Varying a nanobody against a PRC-barrel protein

The target is a PRC-barrel domain containing protein from Nocardioides. Its site consists mostly of helices and loops, mixing aromatic and aliphatic side chains with charged ones.

Target sequence: MTTTHELVPLGTGELTLAEDQDDVRGMPVMDVRDHRVGEVEEILVDPEQRRARLLVVASGGVLGLAQHHRLVPVDAVSRVHGAVRLERSDLHVESGFDYDPEPPGPVDYRPVYSYFGYTPFWEDGYPDPYFLDRRWAR

Starting nanobody: QLQLVESGGGLVQAGGSLRLSCTASGSIFLAGWFRQGPGKEREFVAVINWEIDFTYYVDSVKGRFTISRDNAKNTLYLQMNSLKSEDTAVYYCAAVGPRRSPSYYWGKGTRVTVSS

All structures and binding outcomes here are computed, not measured. Residues are numbered sequentially along each chain, without an antibody scheme. Each trial mutates the baseline, the best design so far.

1. What does N49G do, given that the binder's Asn49 only grazes the target's Tyr115? It is predicted to be strongly deleterious, and no reliable binding pose emerges. So faint a contact hardly explains this, but glycine may leave a gap or loosen the backbone.

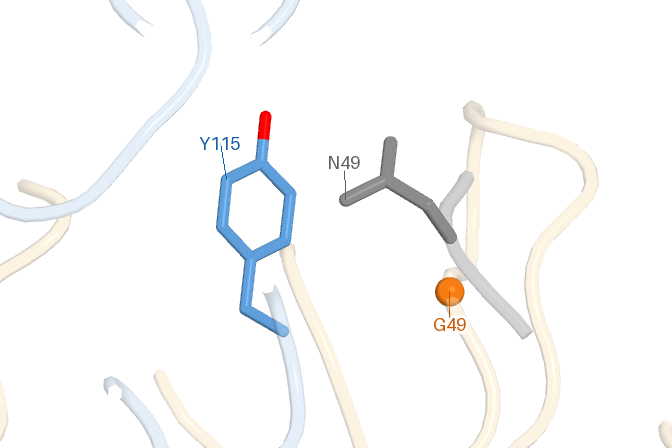
N49G beside target Tyr115, with the old side chain in gray, the new in orange and target residues in blue. Here and below, any dashes link polar atoms that lie close in one sampled model; some don't hold up in repeat predictions, and the text doesn't count them.

2. The binder's Tyr104 lies against target Arg110 and Pro111 and hydrogen-bonds to Ser114, so how does Y104M fare? It is far inferior by the score, with no dependable placement on the target. Perhaps a flexible, unbranched chain fits this helical surface poorly.

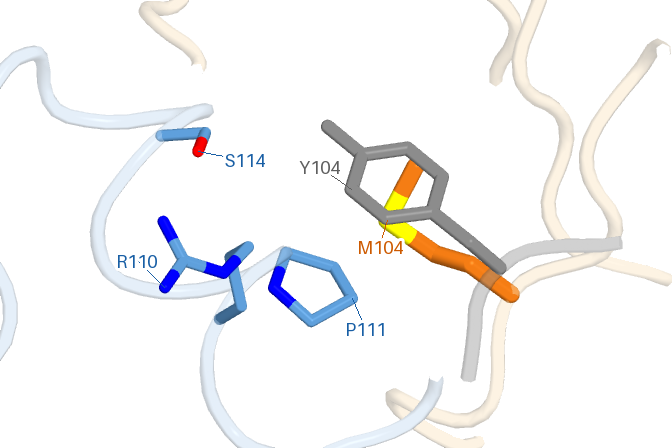
Y104M with target Arg110, Pro111 and Ser114.

3. What about V47Q/V96L, where binder Val47 brushes target Ser114 and binder Val96 rests on Phe97 and Pro111? The pair is expected to reduce affinity greatly, and the complex cannot be modelled with confidence. Added polarity at 47 or added bulk at 96 could be responsible.

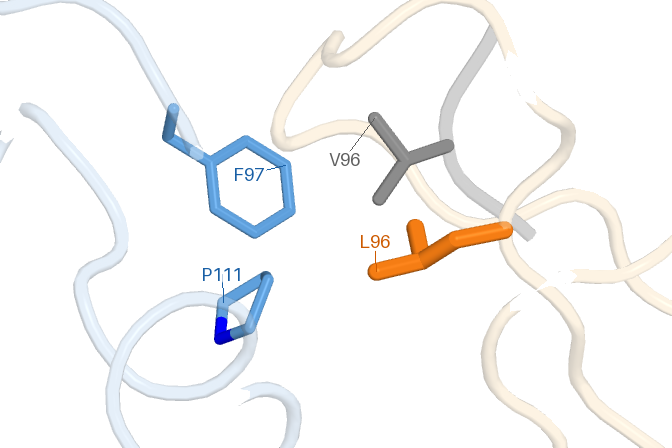
V96L with target Phe97 and Pro111.

4. What if N49T replaces the asparagine that skims target Tyr115? This is predicted to be highly beneficial and becomes the baseline. Thr49 packs against Tyr115, probably helped by its methyl group. Binder Leu30 and Phe54 gain contacts with target Pro111 and Gly117 respectively, and binder Arg100 hydrogen-bonds to the Ser95 backbone, though binder Pro102 leaves Val107.

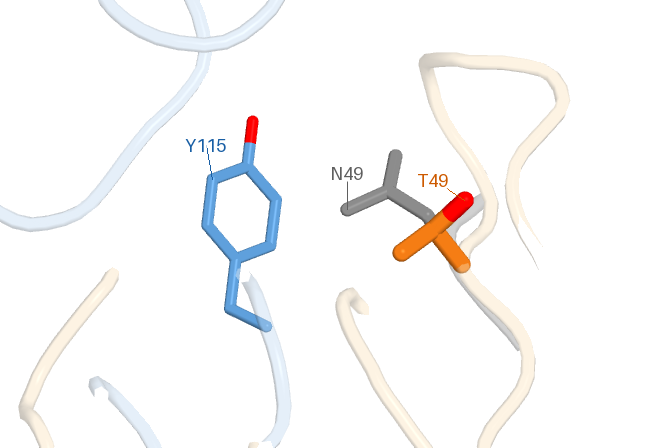
N49T with target Tyr115.

5. Binder Ser103 makes only glancing contact with target Pro111, so what comes of S103K? The variant is superior by the score and is carried forward. Lys103 touches Pro111 just as lightly, so contacts do not explain the gain. Attraction to the target's nearby Asp108 is one possibility.

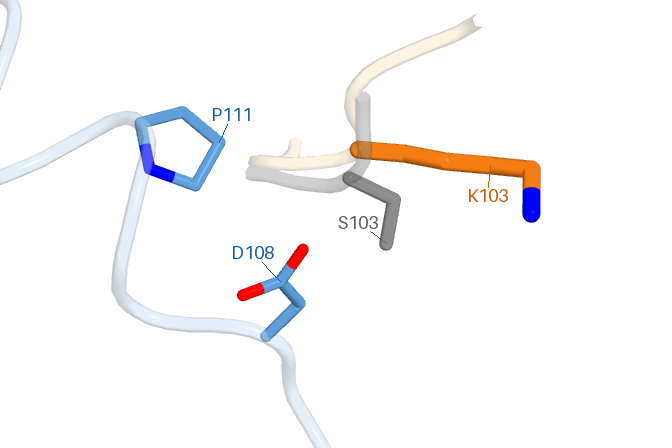
S103K with target Asp108 and Pro111.

6. How does P98S/Y104F fare, when binder Pro98 has no lasting contact and Tyr104 meets target Arg110, Pro111 and Ser114? It is expected to enhance affinity, and both mutations join the baseline. Phe104 keeps all three neighbors without the hydrogen bond, while Ser98 grazes target Phe97. Binder Arg99 now hydrogen-bonds to the backbone of target Ser95 and Gly96, despite approaching the like-charged Arg70. Removing proline may let the loop settle, but neither mutation can be credited alone.

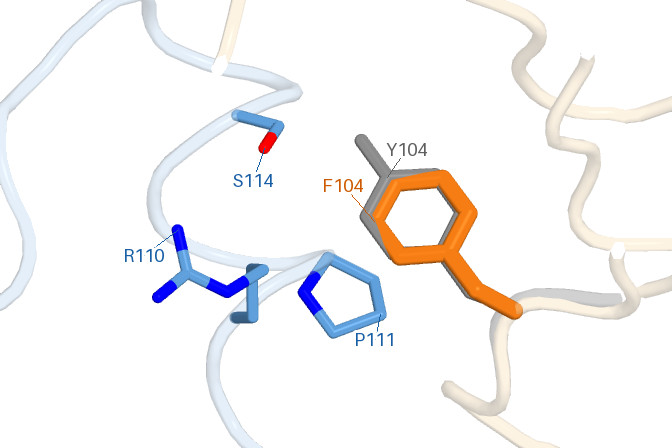
Y104F with target Arg110, Pro111 and Ser114.

7. Binder Phe54 sits against target His92, Phe116 and Gly117, so what does adding a hydroxyl through F54Y do? It is predicted to be neutral, and the baseline stands. Tyr54 keeps His92 and hydrogen-bonds to target Ser89, while binder Tyr56 bonds to Arg88. These polar gains may simply offset lost packing.

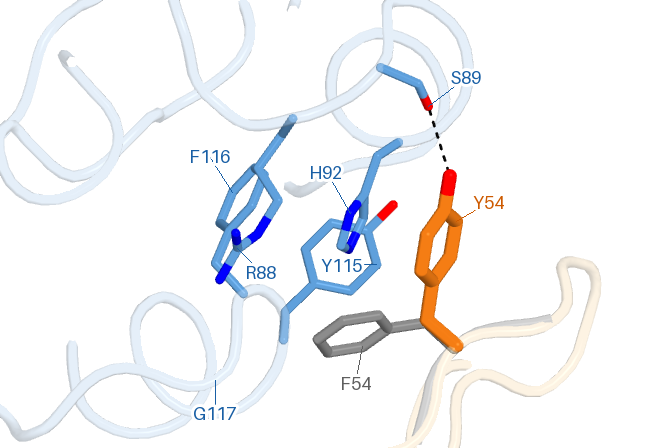
F54Y with target Arg88, Ser89, His92, Phe116 and Gly117.

8. What happens when P102M replaces the binder proline resting on target Phe97 and Pro111? The variant is about level by the score and is not kept. Met102 additionally reaches target Leu71, Val107, Tyr109 and Val112, but losing proline's rigidity may cancel the value of that wider contact.

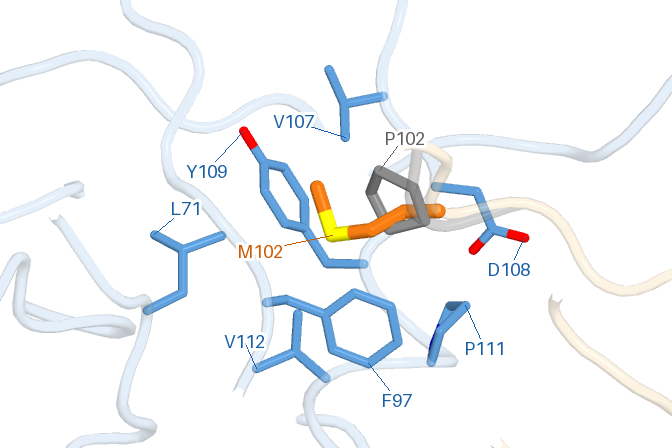
P102M with target Leu71, Phe97, Val107, Tyr109, Pro111 and Val112.

9. What follows from F29I/F54N, with binder Phe29 covering target Gly96, Phe97 and Tyr115, and binder Phe54 covering His92, Phe116 and Gly117? The pair is predicted to be harmful. Ile29 retains only Phe97, and Asn54 only His92, albeit with a hydrogen bond. Lost ring surface is a likely cause, though each mutation's share is unknown.

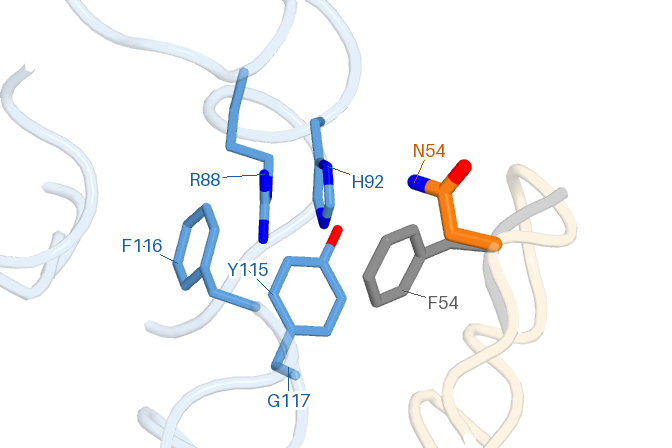
F54N with target His92, Phe116 and Gly117.

10. And F54W/F104L, which enlarges the ring beside target His92 and removes the one against Arg110, Pro111 and Ser114? It is predicted to be harmless, without displacing the baseline. Trp54 adds target Tyr115 to its position's contacts, whereas Leu104 holds only Pro111. A gain at one position may balance a loss at the other.

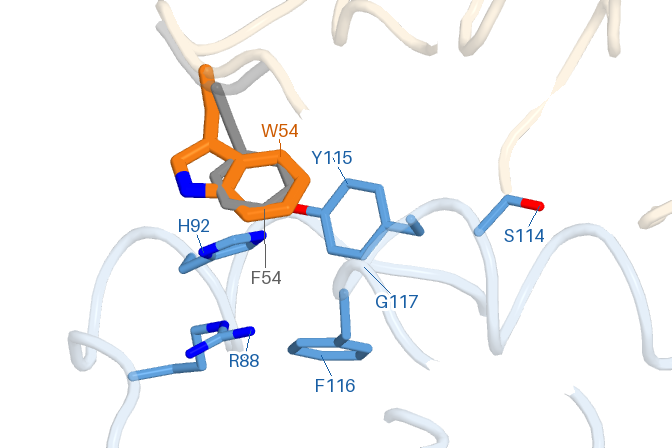
F54W with target His92, Tyr115, Phe116 and Gly117.

11. With binder Val47 now against target Ser114 and binder Tyr56 against Gly117, what does V47W/Y56L bring? It is expected to reduce affinity. Trp47 hydrogen-bonds to the Ser114 backbone, but Leu56 merely skims the surface, and binder Phe29, Leu30 and Phe34 all lose contacts. The bulky tryptophan, the missing tyrosine or both may unsettle the fit.

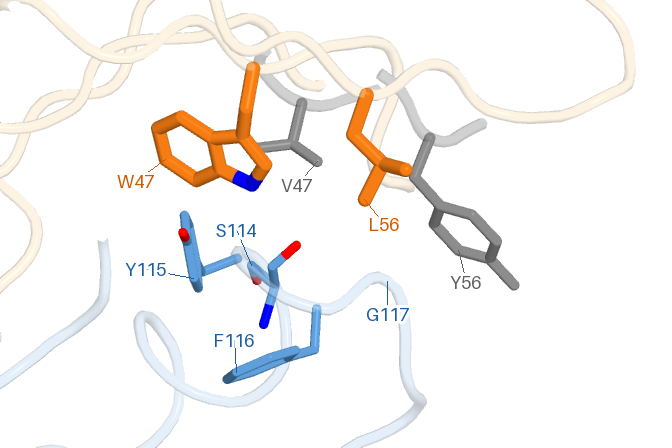
V47W/Y56L with target Ser114, Tyr115, Phe116 and Gly117.

12. How does P102L compare with the proline lying on target Phe97 and Pro111? Predicted affinity is about unchanged, so proline stays. Leu102 extends to target Val107, Tyr109 and Val112, suggesting again that covering more of this patch brings little net benefit.

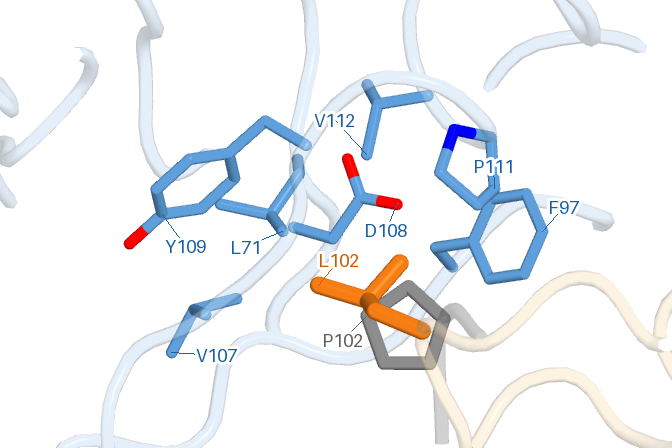
P102L with target Phe97, Val107, Tyr109, Pro111 and Val112.

13. What of F29L/K103L, which replaces the ring on target Gly96, Phe97 and Tyr115 and the lysine brushing Pro111? It is predicted to be neutral and is not adopted. Leu29 keeps only Phe97, and Leu103 lightly touches target Asp108 and Pro111. A new salt bridge from binder Arg100 to target Asp100 may compensate for the reduced packing.

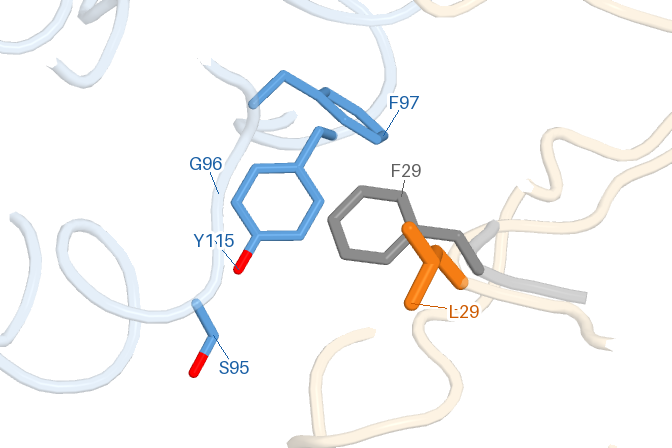
F29L with target Gly96, Phe97 and Tyr115.

14. Binder Gly97 has no persistent partner on the target, so what does G97R change? It is roughly equal by the score, and glycine stays. Arg97 finds no steady partner either, presumably because it lies clear of the interface.

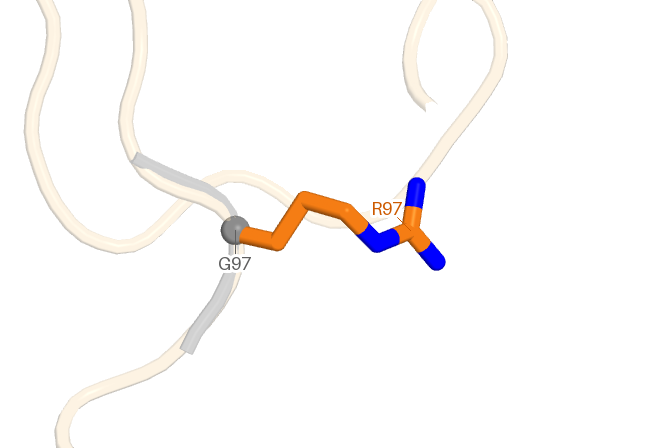
G97R, with no target residue near enough to draw.

15. What results from F54S/V96M, which alters the ring on target His92, Phe116 and Gly117 and the valine on Phe97 and Pro111? The pair is predicted to be severely deleterious, leaving no trustworthy pose. Serine may give up too much packing, or methionine may crowd its neighbors; the trial cannot separate them.

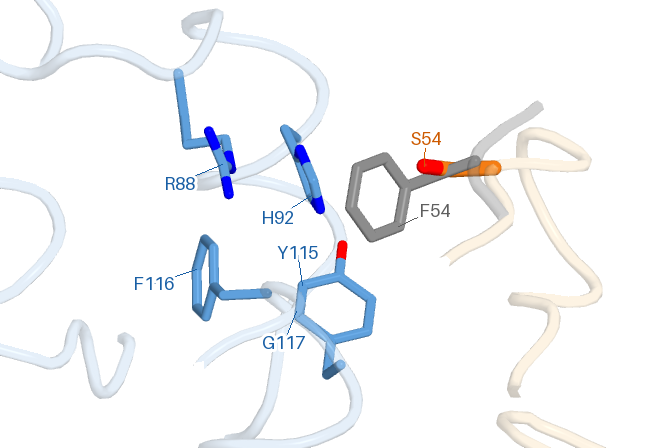
F54S laid onto the baseline's pose, with target His92, Phe116 and Gly117.

The best design comes from trial 6 and carries N49T/P98S/S103K/Y104F. It is far superior to the start by the score, with a confidently predicted interface.

Final sequence: QLQLVESGGGLVQAGGSLRLSCTASGSIFLAGWFRQGPGKEREFVAVITWEIDFTYYVDSVKGRFTISRDNAKNTLYLQMNSLKSEDTAVYYCAAVGSRRSPKFYWGKGTRVTVSS

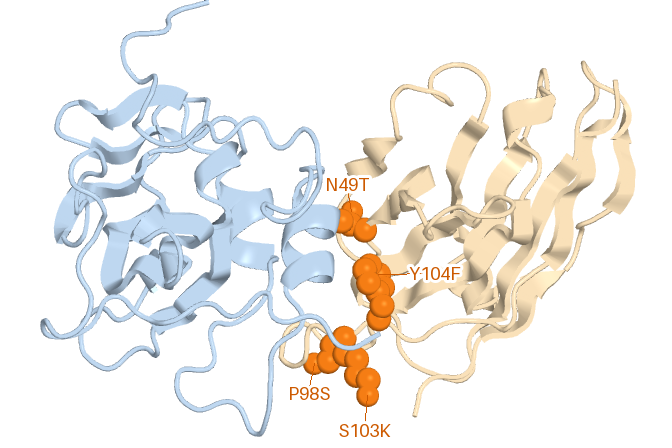
The final complex, with the target pale blue, the binder pale orange and side chains that differ from the start as orange spheres.

What, then, does this target want? The predictions favor a largely nonpolar face, with binder Phe29, Leu30, Val96 and Pro102 covering the patch formed by target Phe97, Pro111 and Tyr115. The clearest preference is threonine at binder position 49, against Tyr115. They also favor an aromatic ring at 54 beside target His92, lysine at 103, and Phe104 along the target helix together with Ser98, a pairing in which binder Arg99 bonds to the target backbone.

The predictions argue against glycine at 49 and methionine at 104. Small polar residues at 54, larger ones at 47 or 96, and leucine at 56 are suspect too, though tested only in pairs. Extra hydrophobic reach at 102 is tolerated but brings no predicted gain.